# Mutations in a minibinder against 5-hydroxyisourate hydrolase

The target was bacterial 5-hydroxyisourate hydrolase.

Target sequence: MTGFLTTHVLDTANGAPAQGMRIELYRLDPERRLIKETVTNHDGRTDAQILPAAEFETGEYELVFHVGAWLDAQGHEAAKPRFLDQIPLRFGMSEQDHYHVPLLISPYGYSTYRGS

Starting binder sequence: GEVLINLQQDGDKLYAIFILDAKNVKPEPKAVERLFQRLAREALRDYVVLSAKFSPMNGPDQGVYAEVFTIRPKNQ

A model of the two together, with the target as the first chain:
């Protein structure tokens, strides 16, 4: 099986996809290095796989979701600094396989899981 | 596919999130919503459901469906 990485963002508070959220992907080994930057589409997904098969390597990675800026764009006012502004998710990909790492986000809480 | 149920605390709000990732199968959105409502009646029986919001989220190669129930425990 060829490896690749995908993501998906659900706005839990509104039960809808989170469109227009900036996402960064970092490789952590040997040092933290930005390897991809994208914005979620109307489905809360990326138009292309955030890490496609041609670029896939096993290793340690970090997704950074720019939730605070996204909440600002939605018109959600809050005192600064926001409770949730940038959400990093660090994870390992140890096999040549499909990894799906979604974010379920609300202004004061989030969760992630390995999807399919 | 399987239905994933996730609980999320957001301050003093509690959400029950039902997710179906249908992969290459795209069932009718209303059928999925009926399934989630049926599952919620059993899974959330000890909670008061305050609201529910259904969202069919579709990608080019798969269907992802979610319903978010805002809930509180019945002993509140």

All structures and binding effects described here were computed, and none was measured.

## 1. Glutamine 8 to arginine

Mutating binder glutamine 8 to arginine, in the first strand, was predicted to weaken binding. Neither this design nor the starting binder could be placed reliably on the target, so contacts offered no explanation. The starting binder remained the parent sequence.

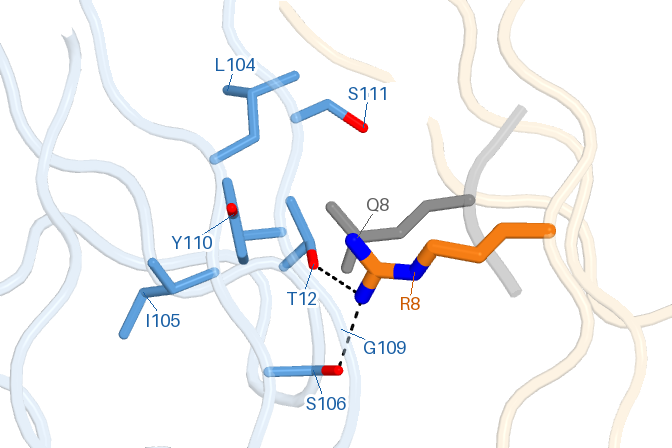
Glutamine 8 (gray) to arginine (orange), with target residues in blue, including Thr12, Leu104 and Ser106. Throughout, dashed lines are the polar contacts of just the one model drawn; the text goes by what most predictions agree on, which may be fewer bonds.

## 2. Glutamine 8 to asparagine

Changing binder glutamine 8 to asparagine came out behind in the prediction and was dropped. Asparagine offered the same amide on a shorter side chain, but the docking stayed too uncertain to show whether reach mattered.

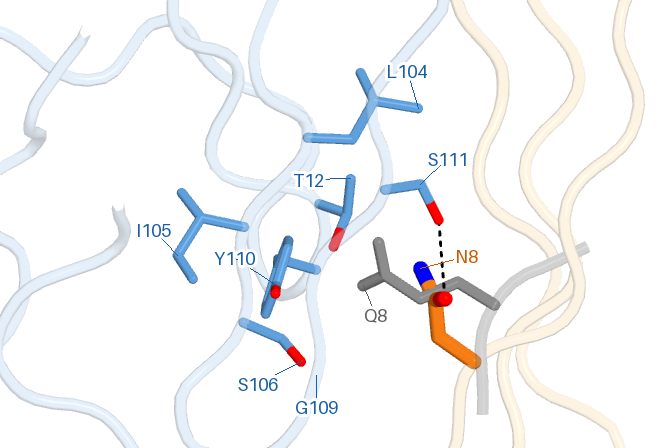
Glutamine 8 to asparagine, near target Thr12, Ser106 and Ser111.

## 3. Valine 64 to leucine

The mutation of binder valine 64 to leucine, in the fourth strand, left computed binding about the same. The longer side chain rested against target His8, although the parent offered no dependable contacts for comparison. Valine was retained.

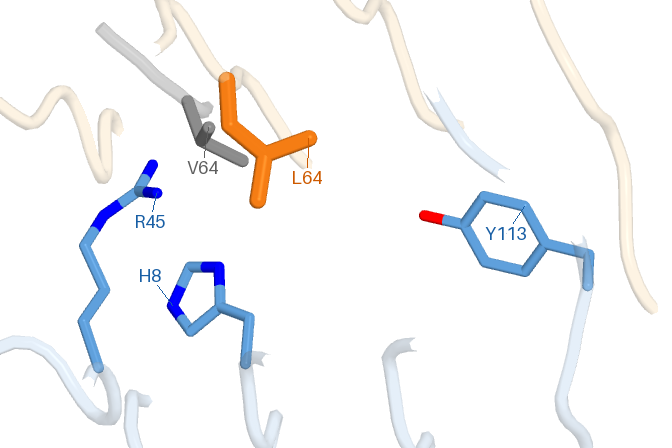
Valine 64 to leucine, with target His8, Arg45 and Tyr113.

## 4. Methionine 57 to lysine

Computed binding went down on changing binder methionine 57 to lysine, in the third strand. A flexible nonpolar side chain had become a charged one, but neither complex was modelled firmly enough to trace the effect. Methionine stayed.

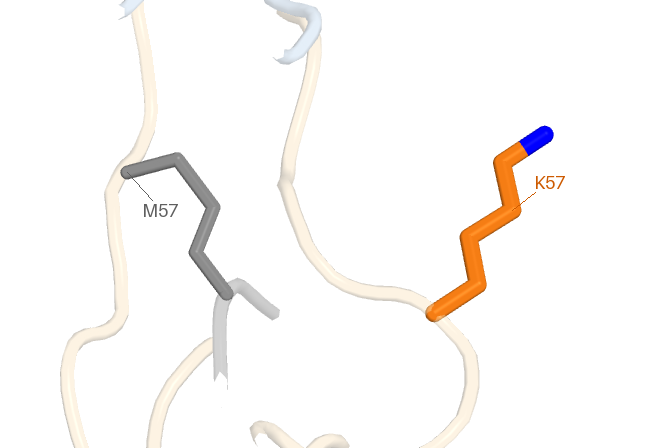
Methionine 57 to lysine, with the old binder overlaid on the new pose and no target residue close enough to draw.

## 5. Aspartate 10 to isoleucine

In the binder's first strand, aspartate 10 to isoleucine was predicted to be harmful and was not kept. It exchanged a carboxylate for a branched hydrocarbon. With the binder's placement still unresolved, the cause remained unknown.

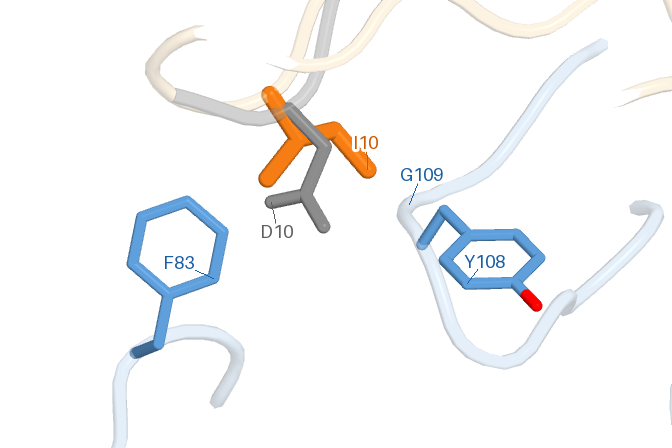
Aspartate 10 to isoleucine, with the old binder overlaid on the new pose beside target Phe83, Tyr108 and Gly109.

## 6. Proline 56 to valine

Changing binder proline 56 to valine, in the third strand, was expected to enhance affinity greatly. The binder now took up a defined position, yet Val56 only grazed target Pro17 and Asp43, too little to explain the gain.

Proline lacks a backbone NH and tends to disrupt sheets, whereas valine favors them, so the mutation probably helped the strand hold a shape suited to the target. This design became the parent sequence.

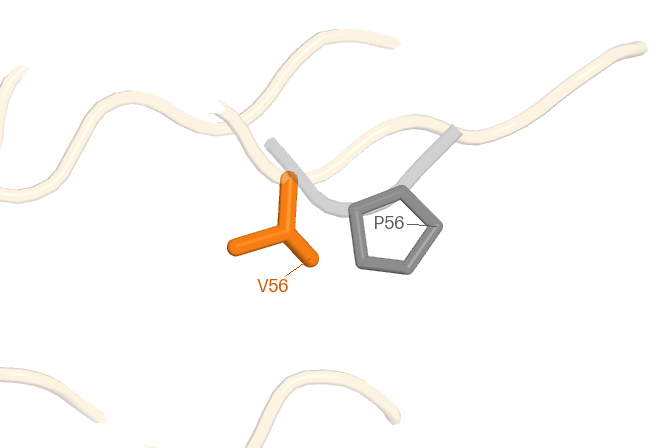
Proline 56 to valine, with no target residue near enough to be shown.

## 7. Serine 55 to valine

Next door in the binder, serine 55 to valine came out far ahead in the prediction. Serine had formed a hydrogen bond to the backbone of target Gly15, whereas valine lay against target Ala16 and Pro17. Elsewhere, binder Lys23 gained packing with target His98, and binder Ala66 lost contact with target Leu10. Binder Gln62 gave up a hydrogen bond to target Ser116, and its backbone formed one with target Arg45.

A small hydrophobic side chain likely suited the nonpolar alanine and proline patch, and may also have steadied the strand. Val55 joined Val56 in the parent sequence.

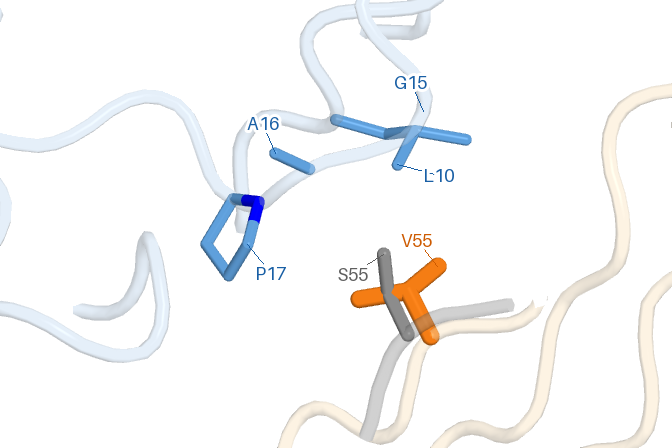
Serine 55 to valine, with target Leu10, Gly15, Ala16 and Pro17.

## 8. Glutamine 8 to histidine

On this parent, binder glutamine 8 to histidine was expected to reduce affinity. Glutamine had hydrogen-bonded to the target's Thr12 and Ser106 side chains and its Leu104 and Ser106 backbone. Histidine preserved the packing against target Thr12, Gly109 and Tyr110, but of those bonds it kept only the one to the Ser106 side chain.

New bonds from histidine to the target Gly109 backbone and from binder Asp10 to target Ser106 apparently did not compensate. The rigid ring probably could not match the geometry of the flexible amide, and glutamine was kept.

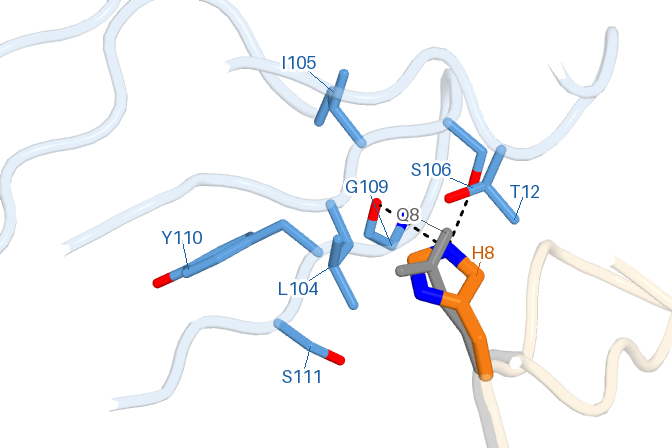
Glutamine 8 to histidine, among target Thr12, Leu104, Ser106 and Gly109.

## 9. Glutamine 8 to phenylalanine

Mutating binder glutamine 8 to phenylalanine sent computed binding sharply down, and the design was discarded. The binder no longer had a reliable placement. A bulky ring without hydrogen-bonding groups presumably could not serve this polar site. Together with arginine, asparagine and histidine, it suggested that both the length and the amide of glutamine mattered.

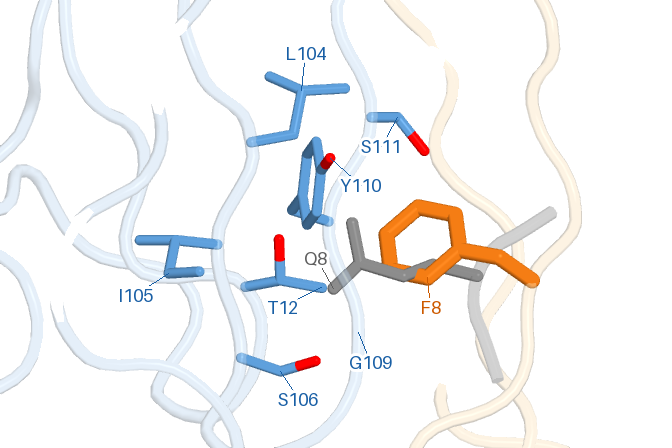
Glutamine 8 to phenylalanine, overlaid on the parent's pose near target Thr12, Ser106 and Tyr110.

## 10. Glycine 59 to tryptophan

The design carrying glycine 59 to tryptophan, in the binder's third strand, fell behind in the prediction. Glycine had only brushed target Arg45, while tryptophan spread across target Arg45, Thr46 and Asp47. However, binder Asp61 lost its packing with target Phe4 and its hydrogen bond to target Gln49, and binder Lys23 lost packing with target His98. The added bulk may have displaced more useful contacts than it made. Glycine remained.

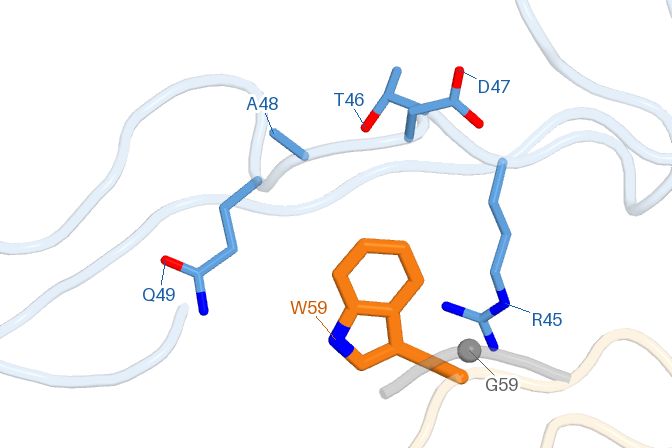
Glycine 59 to tryptophan, beside target Arg45, Thr46, Asp47 and Gln49.

## 11. Lysine 23 to arginine

In a binder loop, lysine 23 to arginine was predicted to weaken binding. Both side chains touched and hydrogen-bonded to target His98, and arginine also reached target Ser116, bonding to its backbone. These added contacts did not explain the decline. The parent sequence was unchanged.

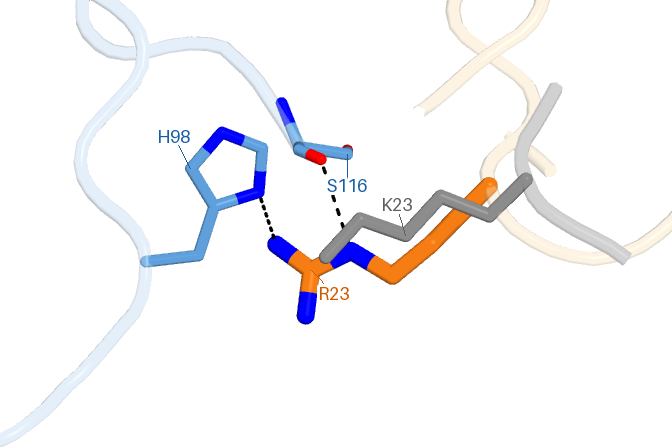
Lysine 23 to arginine, with target His98 and Ser116.

## 12. Asparagine 6 to isoleucine

Computed binding went up with binder asparagine 6 to isoleucine, in the first strand. Asparagine had leaned on target Leu104 and hydrogen-bonded to target Ser111, whereas isoleucine simply packed against Ser111. Nearby, binder Gln8 gained packing with target Leu104 and hydrogen bonds to target Ser111 and the Gly109 backbone, while losing its bond to the Ser106 backbone.

Isoleucine may have freed target Ser111 for a better partner, and its preference for strands could also have helped. Ile6 was carried into the parent sequence.

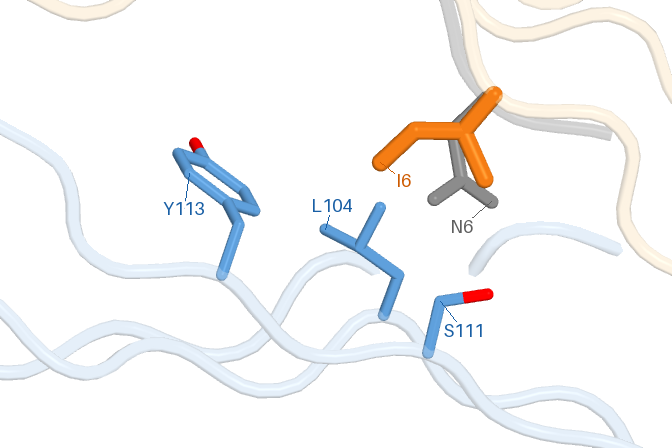
Asparagine 6 to isoleucine, with target Leu104, Ser111 and Tyr113.

## 13. Aspartate 10 to glutamate

Lengthening binder aspartate 10 to glutamate was predicted to be harmful. Glutamate retained the contacts with target Ser106 and Tyr108 and added a hydrogen bond to Ser106, while binder Val55 reached target Leu10. Binder Gln8, though, lost its packing and hydrogen bond with target Thr12 and its bond to the target Leu104 backbone. The longer acid seemed to disturb its neighbor, so aspartate stayed.

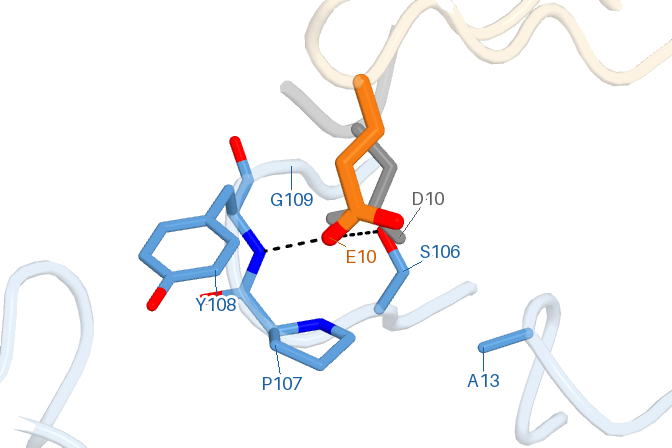
Aspartate 10 to glutamate, near target Ser106, Pro107 and Tyr108.

## 14. Isoleucine 17 to tyrosine

In the binder's second strand, isoleucine 17 to tyrosine was expected to reduce affinity severely. Isoleucine had sat against target Thr12 and Leu104. Tyrosine kept both, reached target Leu10 and hydrogen-bonded to Thr12, and binder Asp10 gained bonds to target Ser106 and Gly109.

Binder Gln8 nevertheless lost the same contacts as in design 13. The large phenol probably crowded the site and competed for target Thr12. The mutation was rejected.

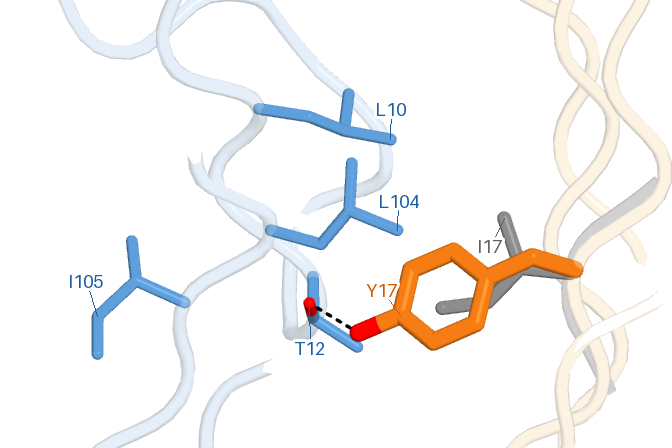
Isoleucine 17 to tyrosine, with target Leu10, Thr12, Leu104 and Ile105.

## 15. Lysine 53 to histidine

Binder lysine 53 to histidine, in the third strand, was predicted to be harmless but no help. Either residue lay against target Gly15, suggesting that this contact did not need lysine's charge. Binder Gln8 lost its packing with target Leu104 at no evident cost. Lysine was retained.

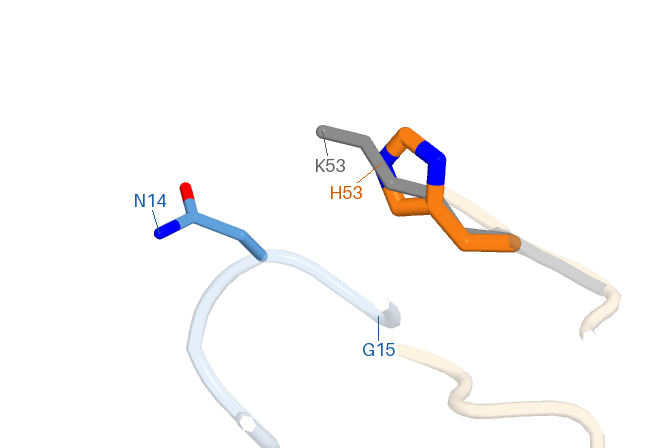
Lysine 53 to histidine, beside target Asn14 and Gly15.

## 16. Tyrosine 15 to arginine

Changing binder tyrosine 15 to arginine, in the second strand, came out about level in the prediction and was not adopted. Like tyrosine, arginine covered target Thr12 and Ala13, and it added hydrogen bonds to the Thr12 backbone and target Ser106. Binder Asp21 also bonded to target Tyr113.

These gains may have been offset at binder Gln8, which lost packing with target Thr12 and Leu104 and its bond to the Gly109 backbone. Its hydrogen bonds to Thr12 and Leu104 survived, unlike in designs 13 and 14.

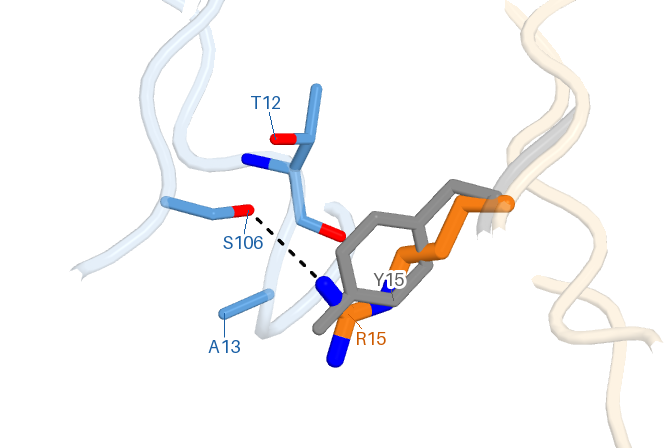
Tyrosine 15 to arginine, with target Thr12, Ala13 and Ser106.

## 17. Aspartate 21 to tyrosine

Predicted affinity hardly moved with binder aspartate 21 to tyrosine, in the second strand. Aspartate had bonded to the backbone of target Ser116. Tyrosine instead hydrogen-bonded to target His8 and Tyr113 and lay against His100, Tyr113, Gly115 and Ser116.

Binder Gln62 gained contacts with target Arg45 and His100, but the backbones of binder Asn58 and Gln62 both lost their hydrogen bonds to Arg45. The trade appeared to be even, and aspartate was kept.

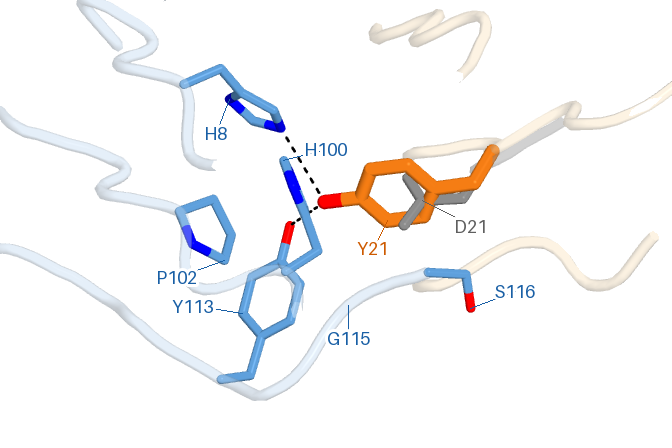
Aspartate 21 to tyrosine, among target His8, His100, Tyr113 and Ser116.

## 18. Asparagine 58 to glutamate

Mutating binder asparagine 58 to glutamate, in the third strand, was predicted to be neutral. Both residues hydrogen-bonded to target Arg45 through their own backbone, which probably explained why the side chain mattered little. The parent sequence stood.

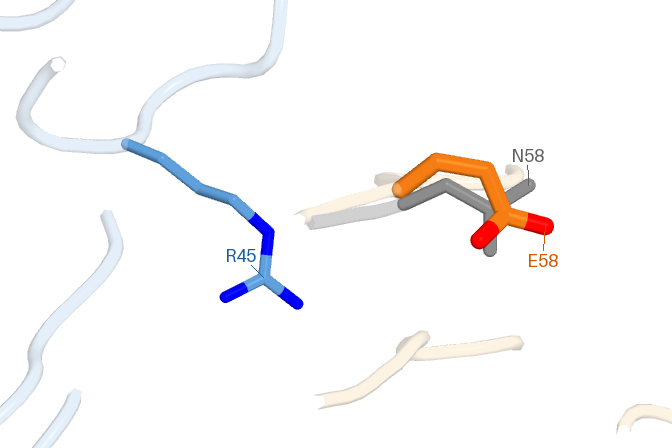
Asparagine 58 to glutamate, with target Arg45.

## The best design and what the predictions favored

The best design combined asparagine 6 to isoleucine, serine 55 to valine and proline 56 to valine. It came out far ahead of the start in the prediction, with a confidently modelled interface.

Final binder sequence: GEVLIILQQDGDKLYAIFILDAKNVKPEPKAVERLFQRLAREALRDYVVLSAKFVVMNGPDQGVYAEVFTIRPKNQ

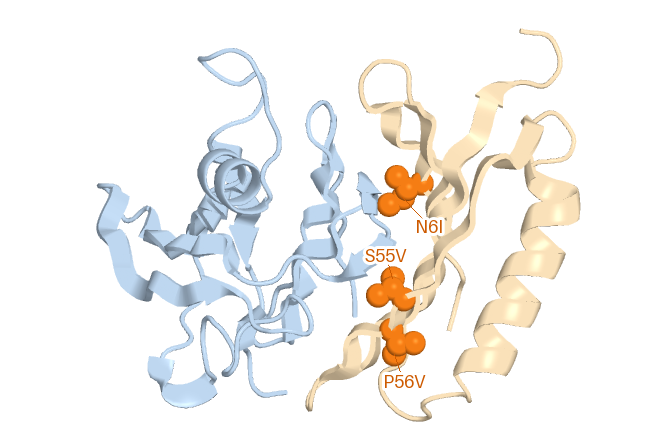
The whole final complex, with the target pale blue, the binder pale orange and the side chains that differ from the start as orange spheres.

The predictions favored glutamine at binder position 8, hydrogen-bonding to the target's Thr12, Ser106 and Ser111 side chains and its Leu104 and Gly109 backbone. Around it, they preferred binder residues that seemed to leave this network undisturbed: nonpolar Ile6 and Ile17, and the short acid Asp10.

Along the binder's third strand, they favored strand-forming valines at 55 and 56, with Val55 against target Ala16 and Pro17. Binder Met57 spanned target His8, Leu10, Pro17 and Asp43, the binder backbone at 57, 58 and 62 held target Arg45, and binder Asp61 met target Phe4 and Gln49. Lysine was preferred to arginine at binder position 23, facing target His98. Binder positions 15, 21, 53, 58 and 64 each tolerated the one alternative tried.

The predictions argued against proline at binder position 56, lysine at 57, large aromatics at 17 or 59, and every tested replacement of Gln8 or Asp10. Extra contacts alone were not enough, and computed binding fell whenever they came at the expense of the hydrogen bonds from binder position 8 to target Thr12 and Leu104.